The target is a *Jiella* protein containing a C-terminal domain of the kind found in the replication initiator DnaA. Its site combines a largely hydrophobic helical surface with a strand near the end of the chain.

Target sequence: MQQAMPRETTGATEGCRTPPLWWEAAGALMRAPAEPAAGEDDRDRLADAACRLAQEIAALGFDVPVAEIRRPSRAESRACDARHAAMYLANTTFGISLTRIGTAFGRERTSIAHAIRRVEDRRDDAACNLMLERLEALAITACRAIDTGIAVKLSSKVRR

Starting minibinder, 63 residues: SNWSRKLFSLVELLIRNGYDVDIKLEPASSGGPPRVVLSVAVDDSDREKARRLVRDFRRRYSR

A model of the two together, with the target as the first chain:
């Protein structure tokens, strides 16, 4: 009996179940005392924040303005490559589901799956793989030490 | 893997307490790695509560 899963792994297709995100399953820290109960809106907002961080990392690595990554399609080729790398990081490094990445990027889930598969295929090229390894290392290093690598700034709400 | 637990646990705590949170990278001006910056939008009435949440989280995580 050969129930291989290579097709499900070739491109985070709809056939793959989305595993629980490790940060969604980290029960103790996710249930800090006296915090309100989490809803689906809170999880969408968390995923959006993670996707925005992935965009910042890709922007730095590809040397493009993050605003160009966040624009609708018609960005130049380098900005498009950076945008696809951000989708890839959000999924493979931060563990965000394809559906939630789609919501964050304003794209259908299938477009996200296609973009991620293209990034994976391009990693066969040594220069592309080295770039992605550097982005992955940057993501880990920048977020590793909360006391030394993360700053929290409290800003006044601007009237809307 | 456990590196992002710290960051996203704090982000989730803030979101669950009703704060708008944005994440940015600041470039390293002193030659260090770039730094994650969480921007938390607060009213004046909520500012001290937000400071306390972050301080309490950092104390727990430092253990």
């Amino acid at each position: 009996m050969q129930q291989a899963m290579p097709r499900e792994t070739t491109g985070a297709t709809e056939g793959c179940r989305t595993p629980p995100l490790w940060w969604e399953a980290a029960g103790a820290l996710m249930r800090a005392p006296a915090e309100p109960a989490a809803g689906e809106d809170d999880r969408d907002r968390l995923a959006d924040a993670a996707c925005r961080l992935a965009q910042e990392i890709a922007a730095l690595g590809f040397d493009v303005p993050v605003a160009e990554i966040r624009r609708p399609s018609r960005a130049e080729s380098r900005a498009c490559d950076a945008r696809h790398a951000a989708m890839y990081l959000a999924n493979t490094t931060f563990g965000i589901s394809l559906t939630r990445i789609g919501t964050a990027f304003g794209r259908e889930r299938t477009s996200i799956a296609h973009a991620i598969r293209r990034v994976e295929d391009r990693r066969d090229d040594a220069a592309c793989n080295l770039m992605l390894e550097r982005l992955e290392a940057l993501a880990i290093t920048a977020c590793r030490a909360i006391d030394t690598g993360i700053a929290v700034k409290l800003s006044s709400k601007v009237r809307r | 893997s456990n590196w992002s637990r710290k960051l996203f646990s704090l982000v989730e705590l803030l979101i669950r307490n009703g704060y708008d949170v944005d994440i940015k990278l600041e470039p390293a001006s002193s030659g260090g790695p770039p730094r994650v910056v969480l921007s938390v939008a607060v009213d004046d009435s909520d500012r001290e509560k937000a400071r306390r949440l972050v301080r309490d989280f950092r104390r727990r995580y430092s253990r």

All structures and outcomes here are computed, and none has been confirmed by experiment. Each candidate mutates the parent, the best binder so far, and only an improvement is carried forward.

## Candidate 1

What do serine in place of Arg5 and glutamine in place of Arg35 do?

Predicted binding is improved, and this becomes the parent. In the binder's second strand, Gln35 rests against target Ala151, which arginine only grazed. Position 5, in the opening loop, stays peripheral. Either mutation could be responsible.

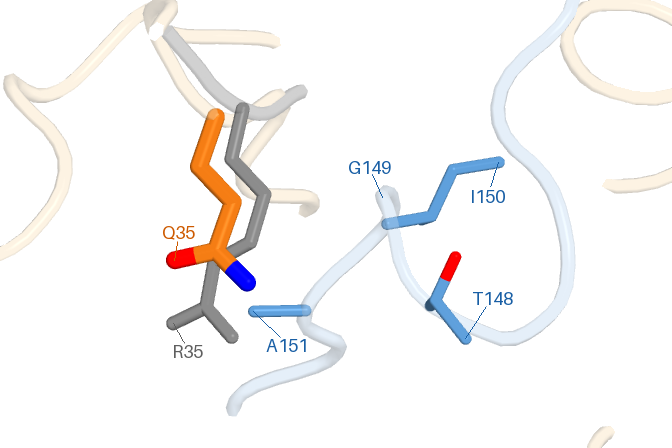
Glutamine (orange) in place of Arg35 (gray), with target Thr148 to Ala151 (blue). In every panel, a dashed line is a polar contact in that particular model; the text counts only contacts that most of the models share.

## Candidate 2

How does the binder fare with methionine in place of Phe8 and asparagine in place of Leu25?

It is a far poorer predicted binder, with no reliable placement. The parent's first helix sets Phe8 among target Leu46, Leu53 and Phe94, while its first strand lays Leu25 against target Leu53 and Ile57. Both mutations plausibly erode this hydrophobic packing.

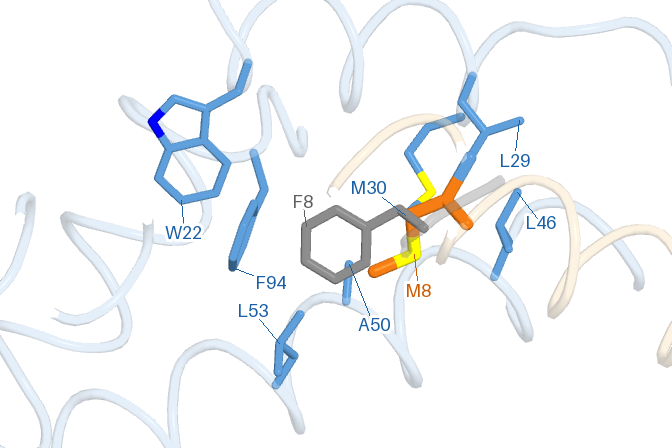
Methionine in place of Phe8, with target Leu46, Ala50, Leu53 and Phe94.

## Candidate 3

What about isoleucine in place of Leu10 and aspartate in place of Pro34?

Predicted binding is sharply reduced, and the pose is uncertain. Leu10 only skims target Val152, but loop residue Pro34 sits on target Leu60 and Leu138. A charge may suit those leucines poorly, though isoleucine could also disturb the first helix.

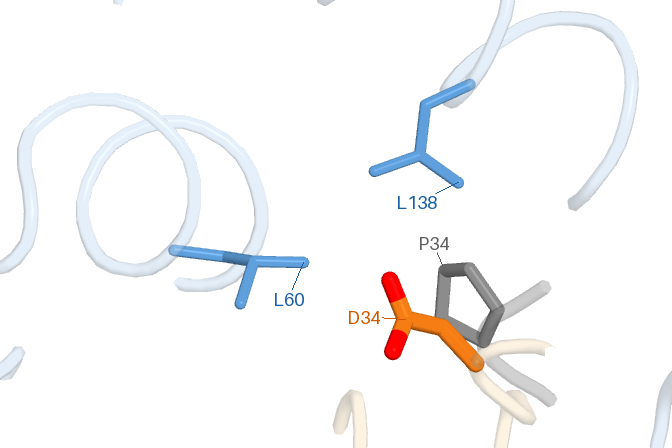
Aspartate in place of Pro34, with target Leu60 and Leu138.

## Candidate 4

Does glutamate in place of Asp43 matter?

It is predicted to be neutral. The longer loop side chain keeps its contact with target Lys157 and adds a salt bridge to target Arg159, perhaps too exposed to contribute much.

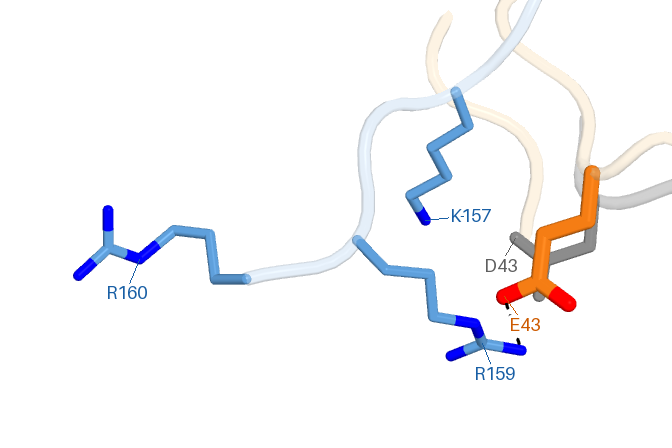
Glutamate in place of Asp43, with target Lys157, Arg159 and Arg160.

## Candidate 5

What follows from methionine in place of Phe8 and glutamate in place of Arg16?

The pair is predicted to be strongly deleterious. The binder shifts, and Met8 keeps target Leu46 and Ala50 but loses the ring's contacts with Leu53, Phe94 and Cys143. Along the same helix, Glu16 gives up a hydrogen bond to the backbone of target Pro36. Met8 recurs from candidate 2, making it a suspect, though it is not isolated.

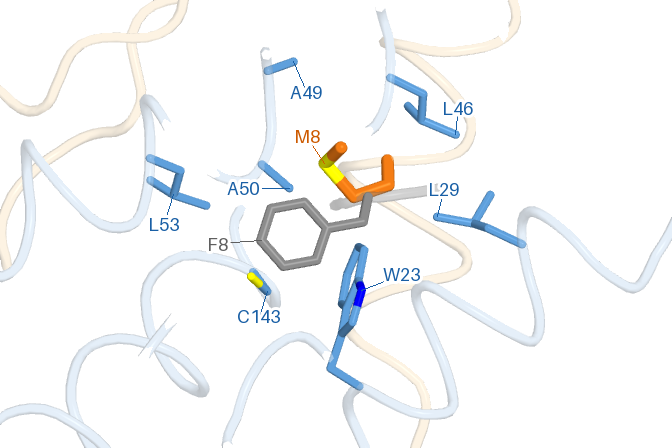
Methionine in place of Phe8, with target Leu29, Leu46, Ala50 and Leu53.

## Candidate 6

How do tyrosine in place of Trp3 and serine in place of Arg16 perform?

Predicted binding is essentially unchanged. Trp3 lay against target Thr93, Ile140 and Cys143, whereas Tyr3, in a shifted pose, hardly reaches the target. Ser16 loses the hydrogen bond to target Pro36. Neither original side chain appears essential.

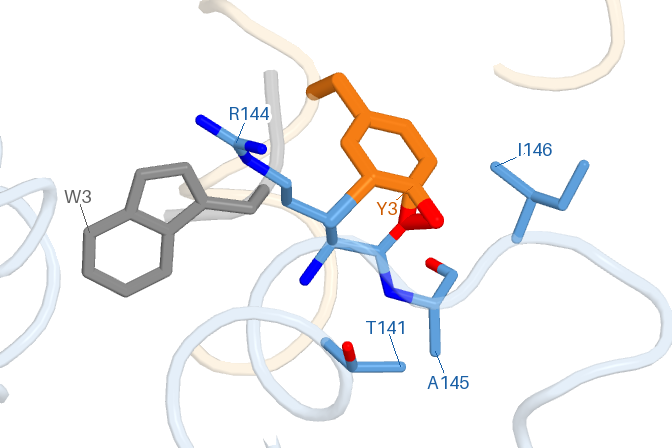
Tyrosine in place of Trp3, the old binder overlaid on the new pose, with target Thr141, Arg144 and Ile146.

## Candidate 7

What happens with asparagine in place of Val40?

The design is much less likely to bind, by the model. Val40, in the second strand, pairs its backbone with target Lys153 and Ser155 and leans on Leu154. Asn40 loses these contacts, the binder moves, and its Leu38 parts from target Ile150 and Ala151. Valine's hydrophobicity and preference for strands probably support the pairing.

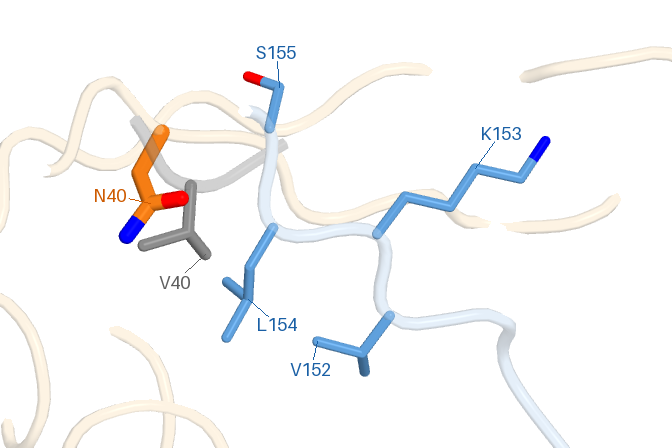
Asparagine in place of Val40, with target Val152 to Ser155.

## Candidate 8

And lysine in place of Ala41?

This is predicted to be harmless, without benefit. Ala41, in the second strand, contacts target Lys157, which lysine merely brushes. A new hydrogen bond from binder Asp44 to target Ser156 may compensate.

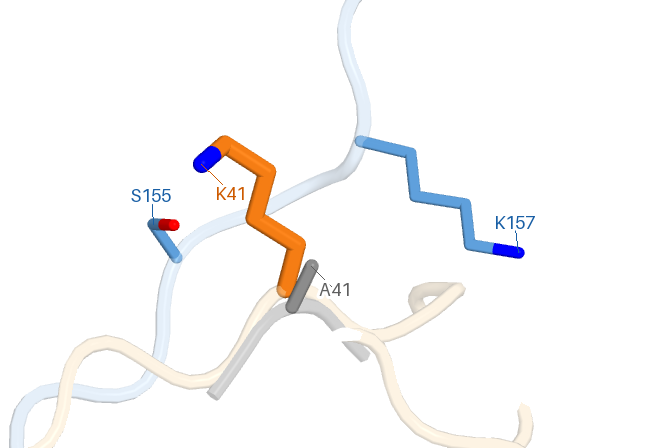
Lysine in place of Ala41, with target Ser155 and Lys157.

## Candidate 9

What does tyrosine in place of Ile15 do?

It leaves predicted binding about unchanged. Tyrosine retains this helix position's contacts with target Arg45 and Leu46, though not Asp42. The binder shifts and its Phe8 leaves target Leu53, apparently accommodating the ring at little net cost.

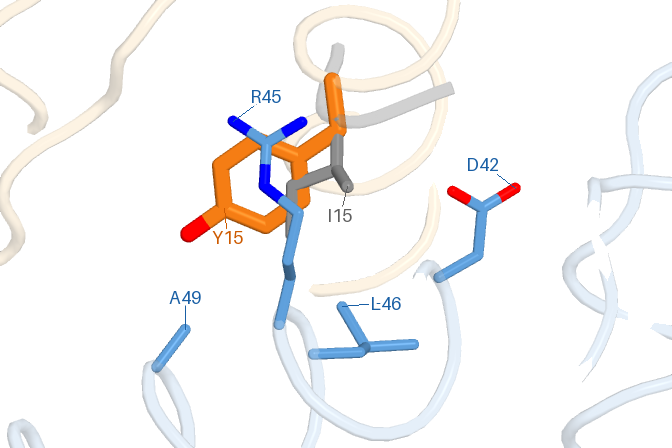
Tyrosine in place of Ile15, with target Asp42, Arg45 and Leu46.

## Candidate 10

How about tryptophan in place of Ile15 and phenylalanine in place of Leu38?

Together they are predicted to be very harmful, yielding no dependable pose. Ile15 lay against target Arg45 and Leu46. Leu38, in the second strand, fits against target Ile150 and Val152 while its backbone pairs with Ala151 and Lys153. Either larger side chain might crowd the interface.

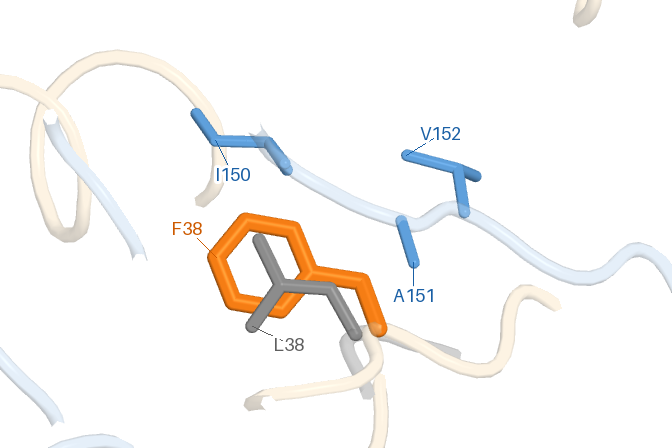
Phenylalanine in place of Leu38, with target Ile150, Ala151 and Val152.

## Candidate 11

What comes of alanine in place of Val21 and glycine in place of Ala41?

Predicted binding is reduced. Val21 had no consistent target contact, and Ala21 only grazes target Ala49, which binder Ile23 now leaves. Gly41 loosens the contact with target Lys157. Despite new contacts elsewhere, trimming both strands may make the sheet less stable.

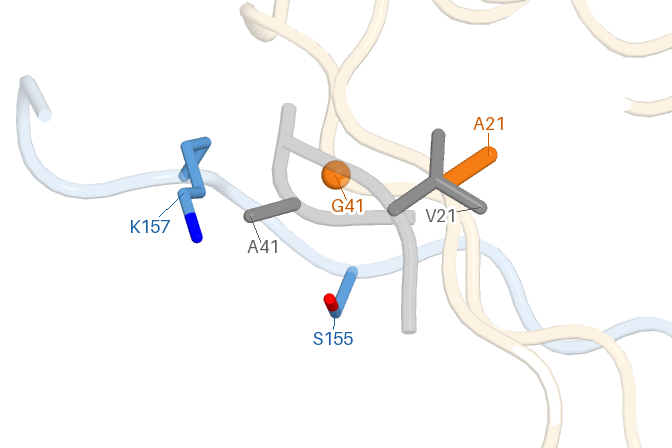
Glycine in place of Ala41 and alanine in place of Val21, with target Ser155 and Lys157.

## Candidate 12

How does asparagine in place of Val36 fare?

It makes a much poorer predicted binder. Val36, in the second strand, touches target Ala142. Asn36 keeps that contact and adds packing with target Ile150 and hydrogen bonds to the backbones of Ala142 and Ala151. The contacts do not explain the loss, though burying a polar amide may be costly.

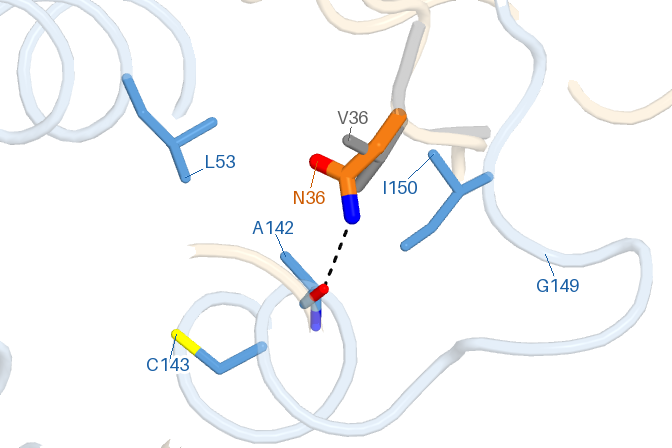
Asparagine in place of Val36, with target Leu53, Ala142 and Ile150.

## Candidate 13

What is the effect of tryptophan in place of Leu38?

Predicted binding is greatly reduced, and the binder cannot be placed with confidence. The space leucine fills beside target Ile150 and Val152 is probably too tight for an aromatic ring, which also fits candidate 10.

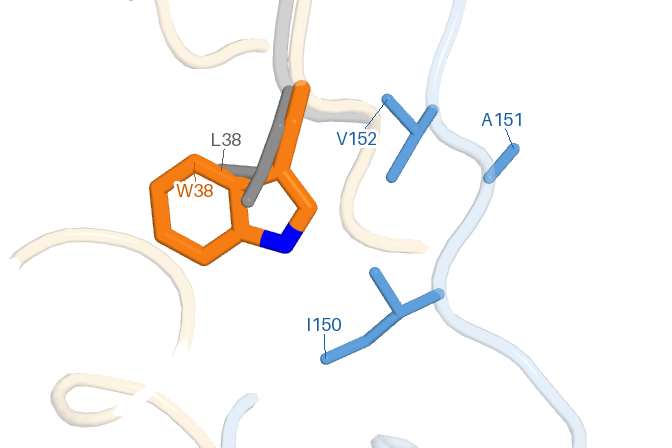
Tryptophan in place of Leu38, with target Ile150, Ala151 and Val152.

## Candidate 14

What do leucine in place of Asn2 and leucine in place of Trp3 bring?

They give a better predicted binder, the new parent. Asn2 had no lasting contact, but Leu2 settles among target Thr93, Phe94, Ala139, Ile140 and Cys143, largely Trp3's former patch. Leu3 meets target Ile96, and as the pose shifts, binder Leu7 gains a backbone hydrogen bond to target Cys143. Better hydrophobic coverage is a likely reason, with credit going to the pair.

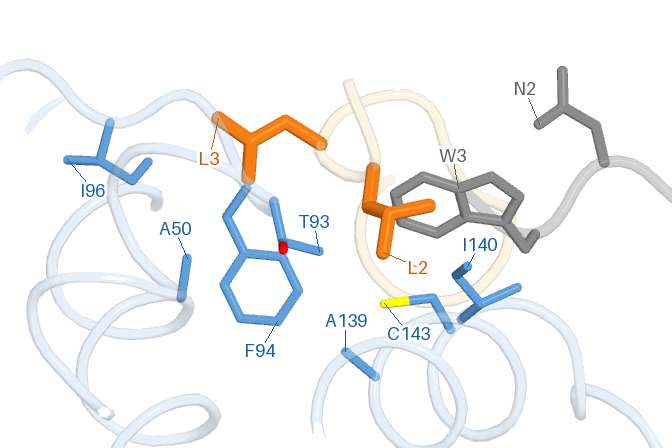
Leucines in place of Asn2 and Trp3, the old binder overlaid on the new pose, with target Phe94, Ile96, Ile140 and Cys143.

## Candidate 15

What does glutamate in place of Arg16 do alone?

The charge reversal is predicted to be neutral. Both side chains only skim target Asp42. This points further toward Met8 in candidate 5, although Arg16 had closer contacts in that earlier parent.

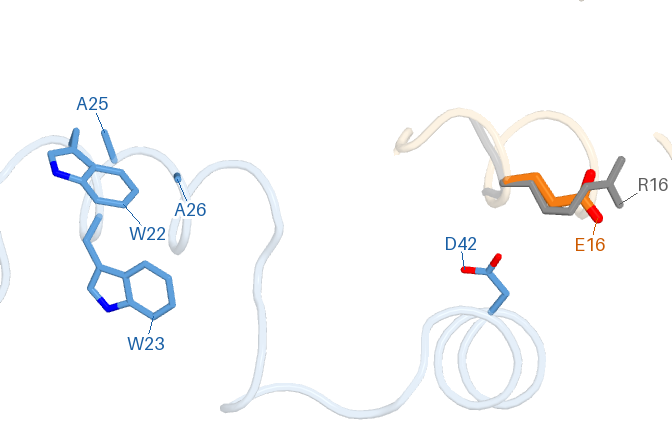
Glutamate in place of Arg16, with target Trp22, Trp23 and Asp42.

## Candidate 16

And proline in place of Lys6?

It is predicted to be beneficial and joins the parent. Pro6 keeps lysine's contact with target Ile146 and adds Arg144, while binder Ser5 gains a hydrogen bond to the backbone of target Cys143. Proline often suits the start of a helix, as here, and may steady this segment.

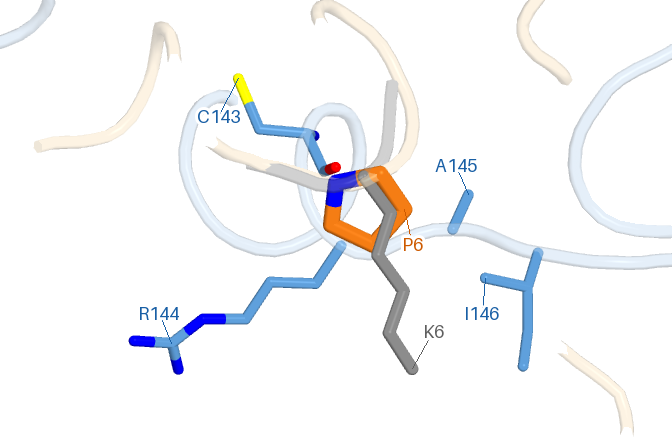
Proline in place of Lys6, with target Cys143 to Ile146.

## Candidate 17

What results from tyrosine in place of Ser39 and glutamate in place of Asp44?

Predicted binding is roughly unchanged, so the parent stays. Tyr39, in the second strand, lies against target Lys153, which serine scarcely reached. Glu44, in the second helix, brushes target Ser156, where aspartate had no steady contact. These additions seem to count for little.

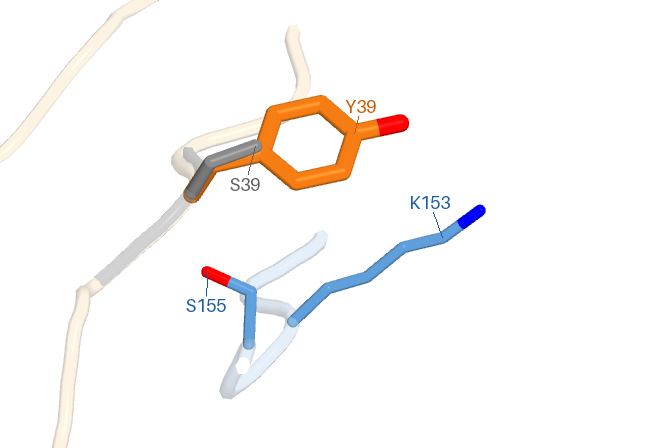
Tyrosine in place of Ser39, the old binder overlaid on the new pose, with target Lys153 and Ser155.

## What the predictions favor

Candidate 16 is the best overall, a far better predicted binder than the start, with a confidently modelled interface. Its new residues are Leu2, Leu3, Ser5, Pro6 and Gln35.

Final sequence: SLLSSPLFSLVELLIRNGYDVDIKLEPASSGGPPQVVLSVAVDDSDREKARRLVRDFRRRYSR

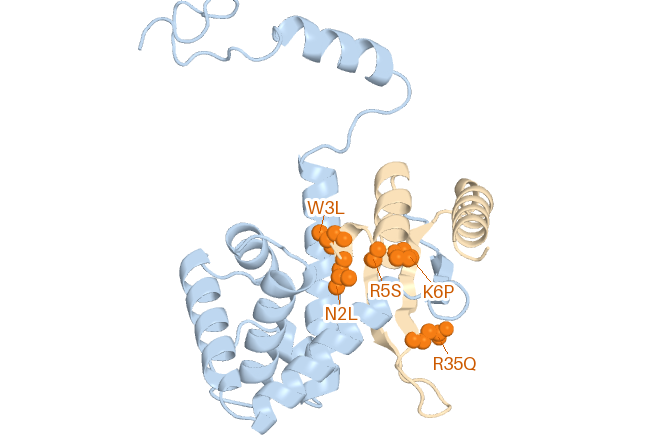
The final complex, with the target pale blue, the binder pale orange and the side chains that differ from the start as orange spheres.

The predictions favor a binder strand that pairs with the target backbone from Gly149 to Lys157, carrying modestly sized hydrophobic side chains at binder Val36, Leu38 and Val40. Against the target's helices, they favor aromatic Phe8 and nonpolar Leu25 and Pro34 on the binder, though that evidence comes from paired mutations. Near target Cys143, they favor the binder's Leu2 and Leu3 together, with Pro6 starting the helix.

Binder positions 16, 39, 43 and 44 tolerate substitution without predicted gain, as do position 15 with tyrosine and position 41 with lysine. The predictions argue against asparagine at 36 or 40, a bulky ring at 38, and shrinking 21 and 41 together. Overall, they reward well-fitted hydrophobic packing and intact strand pairing more than extra contacts at the rim.